A methionine on one of the target's helices offers a flexible, oily side chain amid a binding site that also includes a strand and several loops. The target is an Impact N-terminal domain-containing protein from the Terrabacteria group, possibly just one domain of it.

Target sequence: MKLLNTYTLEVKKSKFICYYYEVNTVEEVKNIIESLKKEHKKARHIPYAYKIDQIIKKSDDKEPSGTSGMPILNIIEKNNLNHVLIAVVRYFGGIKLGAGGLIRAYGNAAKEGIKVN

The binder is a 92-residue minibinder, starting as: QDYIYLDEDEDEEEAEQQQNQNQIQEFFQEWAQALQRLLDEEERQGGEGEDDGDNYFLRSFAQYYKQAQQQGNAGQLQDLFWKFFDRLIDAQ

All structures and changes in binding here are computed, and none has been confirmed by measurement. Every mutation is in the binder, and each mutant is compared with the parent sequence, meaning the best design so far.

Would you expect N20G, F27Q and E30N to destabilise the complex?

Prediction: Yes, it is likely destabilised. Binder N20 loses its hydrogen bond to the target's D53 backbone, and E30 its salt bridge to target K58. F27 lies against target I56, K58, M70 and L73, a largely nonpolar patch that glutamine only skims. The binder also shifts, and no single loss can be blamed.

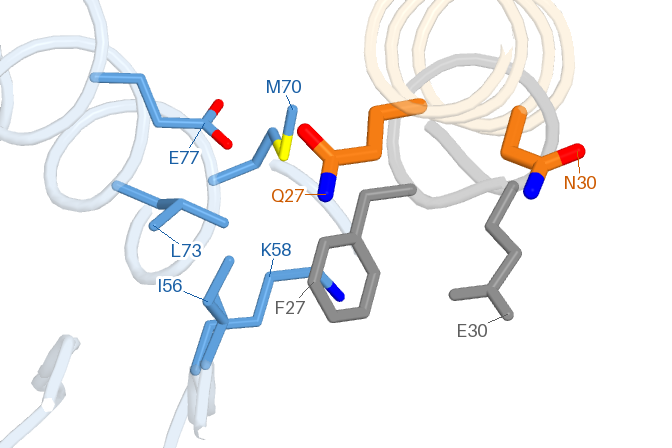
F27Q and E30N near target I56, K58, M70, L73 and E77, with old side chains gray, new ones orange and target residues blue. The close-ups each come from a single predicted structure, whose polar contacts are dashed; the text goes by what most predictions agree on, which may be fewer bonds.

Which way does predicted affinity move with E30A, E50A and F85N?

Prediction: Sharply downward. The mutant has no reliable docked position, so its contacts are unknown. It gives up the charge that pairs with target K58, a loop glutamate grazing target L97, and a helix 3 ring resting on target P71, N74 and I75.

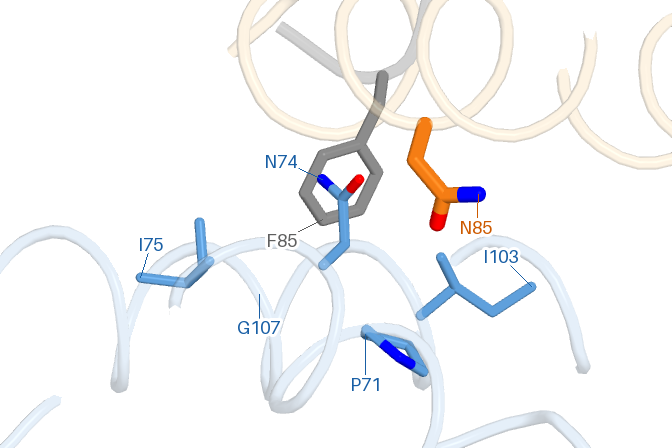
F85N with target P71, N74, I75, I103 and G107.

Is the interaction likely to be reinforced by F27W, L35S and I89T?

Prediction: No, likely undermined. Tryptophan covers the same patch as F27, and serine keeps only a light touch on target I103. T89 hydrogen-bonds to target K111 but loses isoleucine's contact with target G107 and backbone bond to N108. Binder N20, Q23 and E30 also lose polar links, perhaps because the larger ring nudges helix 1.

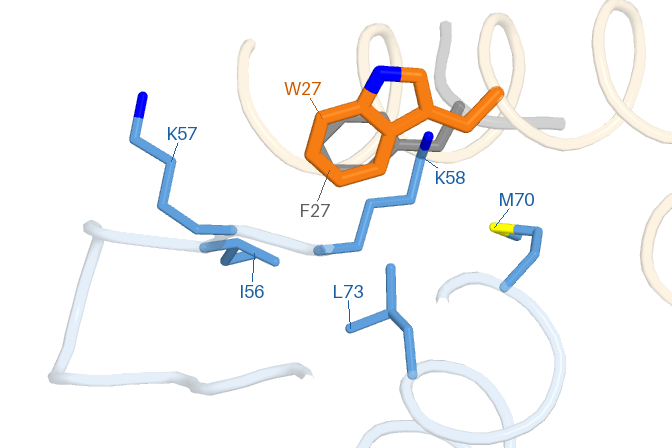
F27W with target I56, K57, K58, M70 and L73.

Is the F28Y mutant predicted to strengthen or weaken binding?

Prediction: It should strengthen it. The helix 1 ring stays against target M70, while its new hydroxyl allows a hydrogen bond to target N74. Adding a polar partner without sacrificing packing plausibly explains the gain. F28Y joins the parent sequence.

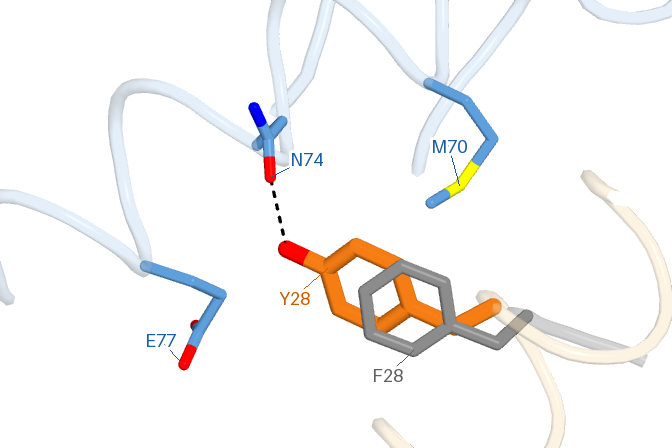
F28Y with target M70, N74 and E77.

Do N20Y, R87E and I89M impair binding?

Prediction: No, modelled binding is left about intact. Y20 trades a bond to the target's D53 backbone for bonds to target K51 and E77, while M89 sits more loosely near target N108 than isoleucine does. Position 87 makes no lasting contact either way. Gains and losses may cancel, and the parent sequence stands.

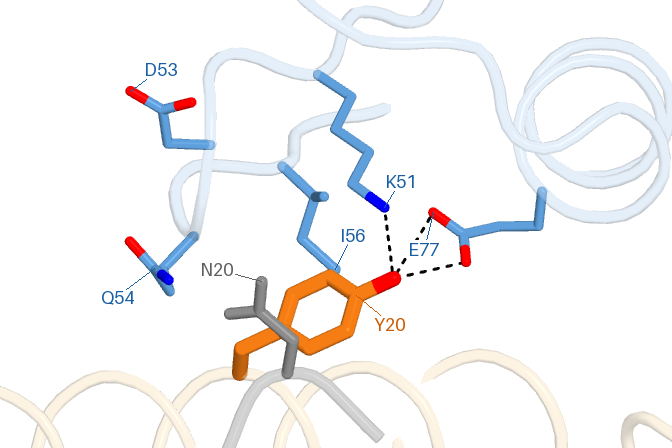
N20Y with target K51, D53, Q54, I56 and E77.

Would you expect D54E, L88Y and Q92T to destabilise the complex?

Prediction: No, stability likely stays the same. On helix 2, E54 exchanges a salt bridge with target R104 for a bond to the target's G101 backbone. Y88 loses leucine's packing on target I103, and position 92 still just brushes target R104. The contacts do not explain why these losses cost so little. Nothing is carried forward.

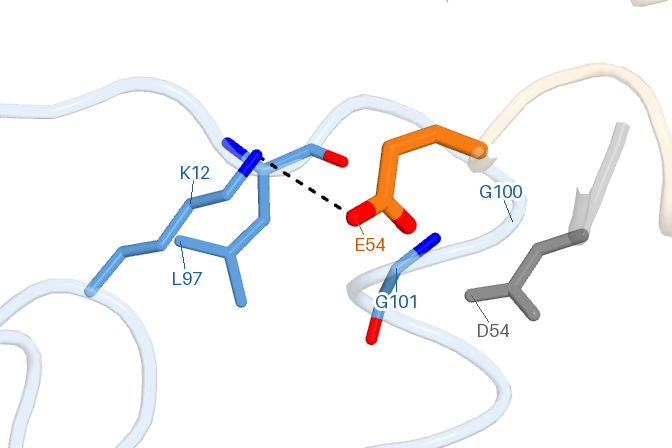
D54E with target K12, L97, G100 and G101, the old binder overlaid on the new pose.

Which way does predicted affinity move with E16Q, F27P and D51E?

Prediction: Downward. Q16 loses the hydrogen bond to target Q54, and E51 leaves the target loops. Of F27's four-sided pocket, proline reaches only target M70. Proline also tends to distort helices, which may be why neighbouring binder residues let go of target I56.

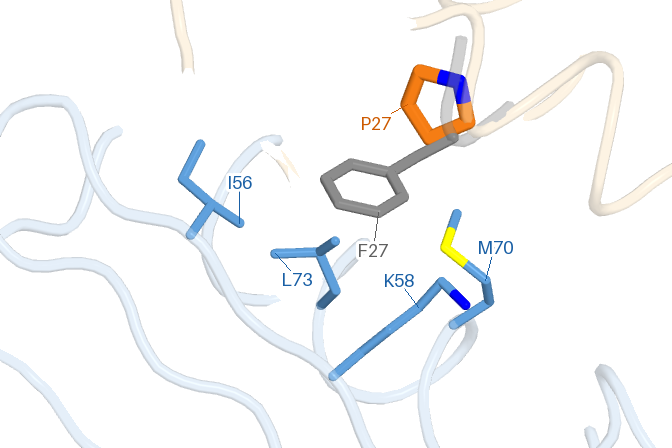
F27P with target I56, K58, M70 and L73.

Is the interaction likely to be reinforced by L6I?

Prediction: No, likely left as is. Neither side chain makes lasting contact with the target from this early position in helix 1. The parent sequence keeps leucine.

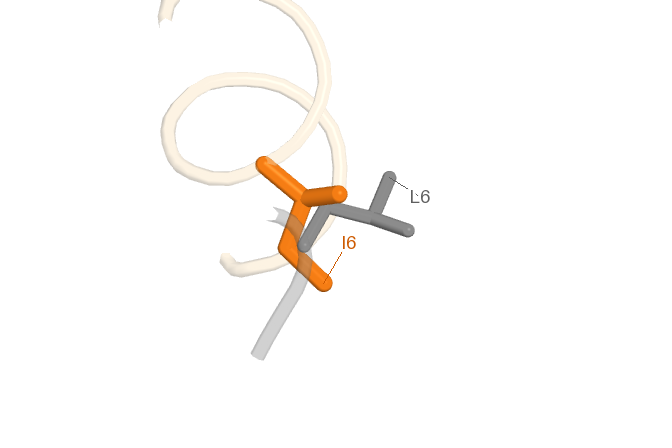
L6I, with the old binder overlaid on the new pose and no target residue close enough to draw.

Is the A34Q, F85Q and D86E mutant predicted to strengthen or weaken binding?

Prediction: It should strengthen it. Q34 settles onto target S65 and G66, which alanine hardly reaches. F85 leans on target I103 in the parent sequence, whereas Q85 hydrogen-bonds to target N74 and the P71 backbone and lies against I75. E86 preserves the salt bridge to target K78. Glutamine's long reach and polar tip seem useful, though the credit cannot be divided. All three are kept.

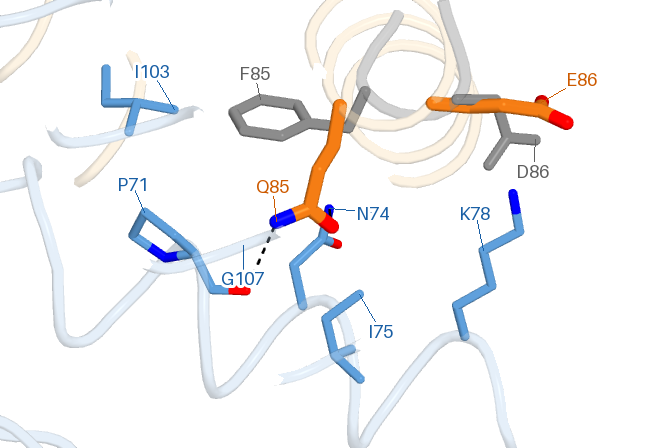
F85Q and D86E with target P71, N74, I75, K78, I103 and G107.

Do Y5L, W82F and I89M impair binding?

Prediction: No, they are expected to improve it. F82 replaces tryptophan's hydrogen bond to target N74 with packing and stays against target E77 and K78. M89 meets target G107, N108 and K111 as isoleucine does, and position 5 remains outside the interface. Binder L38 gains target P64 and T67, so the gain may reflect better overall seating. All three enter the parent sequence.

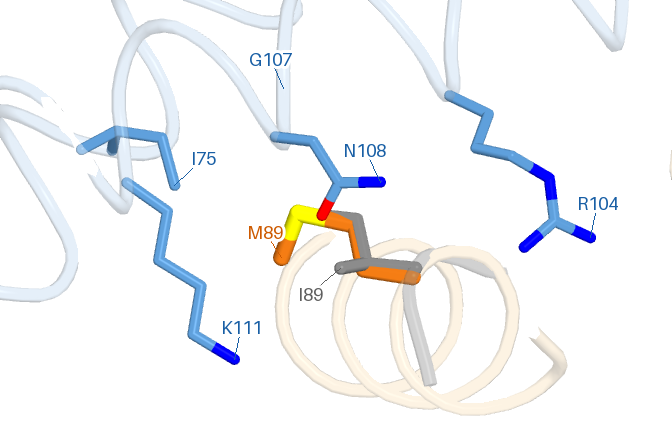
I89M with target I75, R104, G107, N108 and K111.

Would you expect L6I, D9E and A91N to destabilise the complex?

Prediction: Yes, it is likely destabilised. Positions 6 and 9 stay clear of the target, and 91 only grazes target R104 before and after, so local contacts offer no explanation. Elsewhere, binder L38 loses target P64 and binder F81 loses target M70.

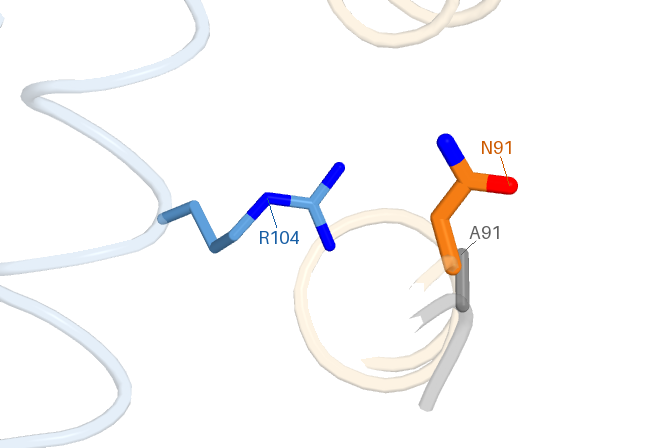
A91N beside target R104.

Which way does predicted affinity move with M89F?

Prediction: Downward. The ring keeps methionine's partners and adds target I75, but binder L38 leaves target P64 and T67, and binder E42 loses its bond to the target's A99 backbone. A rigid, bulky group here may disturb the fit farther away.

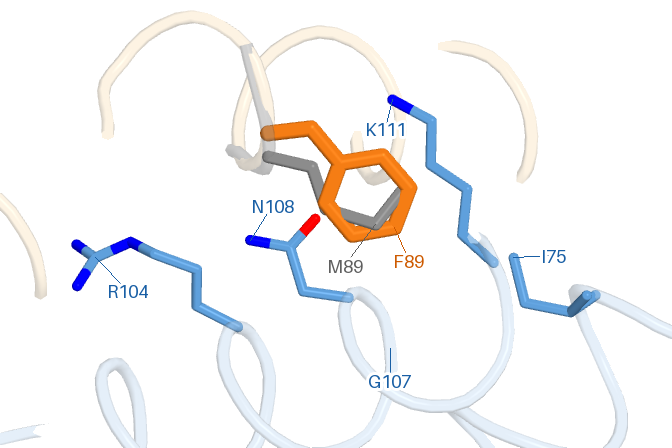
M89F with target I75, R104, G107, N108 and K111.

Is the interaction likely to be reinforced by D51E?

Prediction: No, likely undermined. The binder's loop aspartate rests on target L97, while glutamate merely brushes target K12. Binder L38 again loses its hold on target P64 and T67. With charge unchanged, the extra length seems to be the problem.

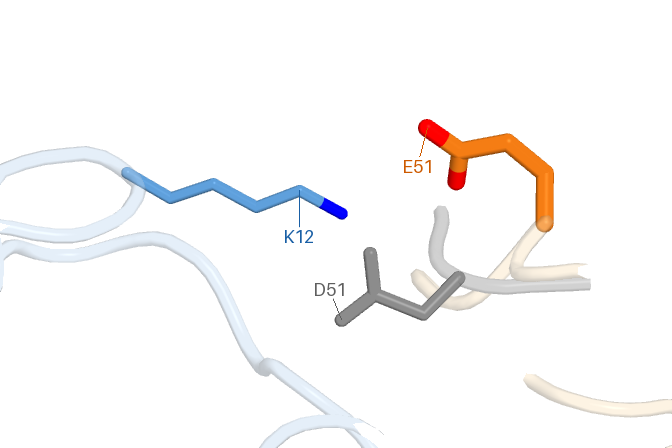
D51E near target K12, the old binder overlaid on the new pose.

Is the F27L, E30K and F81N mutant predicted to strengthen or weaken binding?

Prediction: It should weaken it greatly. L27 retains only target M70, and K30 replaces the partner of target K58 with a like charge. On helix 3, F81 covers target M70, P71 and N74, whereas asparagine scarcely reaches N74. Losing both rings probably leaves the surface around target M70 poorly covered.

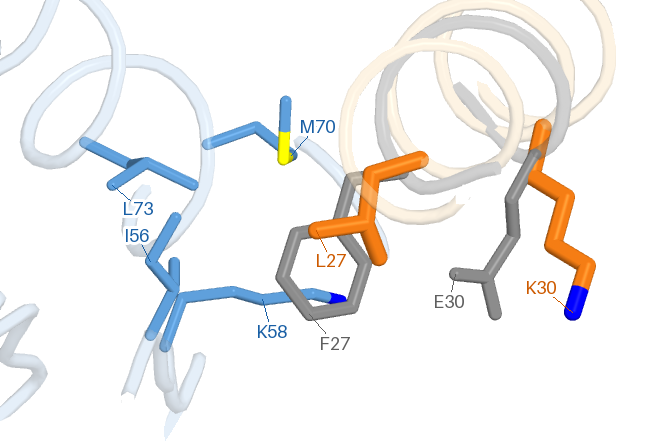
F27L and E30K with target I56, K58, M70 and L73.

Do Q23H, F81Y and L88M impair binding?

Prediction: Yes, modelled binding is severely impaired. H23 loses the hydrogen bond to the target's I56 backbone. Y81 keeps a backbone bond to target N74 but none of phenylalanine's packing, perhaps because the hydroxyl fits poorly here. M88 stays on target I103 while shifting its other packing from R104 to G100.

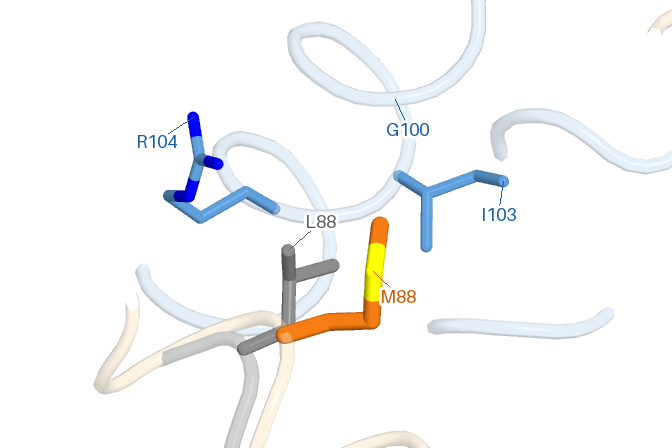
L88M with target G100, I103 and R104.

Would you expect F27L, F81K and Q85V to destabilise the complex?

Prediction: Yes, it is likely much less stable. L27 again reaches only target M70, and K81 abandons target M70 and P71. Valine cannot make Q85's side-chain hydrogen bonds and simply rests against target N74. Nonpolar cover and polar pairing are lost together.

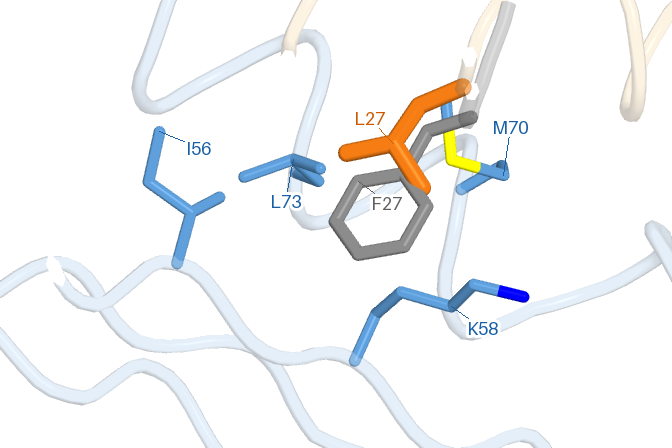
F27L with target I56, K58, M70 and L73.

Which way does predicted affinity move with D51R, F81Y and D90E?

Prediction: Downward. R51 leaves target L97 and only skirts target K96 and G98, while E90 loses a faint contact with target K111. Y81 again lacks phenylalanine's packing, which suggests, without isolating the cause, that tyrosine suits this position poorly.

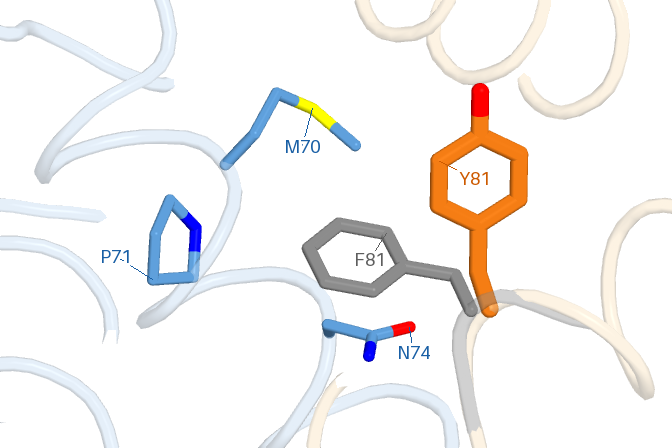
F81Y with target M70, P71 and N74.

The best design carries Y5L, F28Y, A34Q, W82F, F85Q, D86E and I89M. It is predicted to bind far better than the starting design, with a confidently modelled interface.

Final sequence: QDYILLDEDEDEEEAEQQQNQNQIQEFYQEWAQQLQRLLDEEERQGGEGEDDGDNYFLRSFAQYYKQAQQQGNAGQLQDLFFKFQERLMDAQ

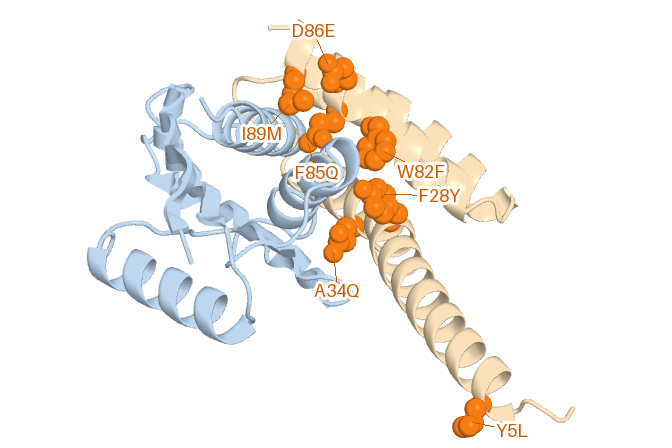
The final complex, with the target pale blue, the binder pale orange and side chains that differ from the start as orange spheres.

The predictions favor aromatic cover around target M70, supplied by binder F27, Y28, W31 and F81, with F82 farther along the target helix. Target N74 suits hydrogen-bonding partners, Y28 and Q85. Around this centre, the favored design places binder Q23 on the target's I56 backbone, Q34 and L38 on the target loop from P64 to T67, a short aspartate at 51 on target L97, and a flexible methionine at 89. Acidic binder residues meet the target's positive charges: E30 with K58, D54 with R104, and E86 with K78 and K111, although the R104 pairing appears dispensable in one mutant.

The predictions argue against glutamate at binder position 51 and phenylalanine at 89, each tested alone. Every mutant replacing F27, E30 or F81 also fares worse, though always with other mutations present, so these three are best left in place.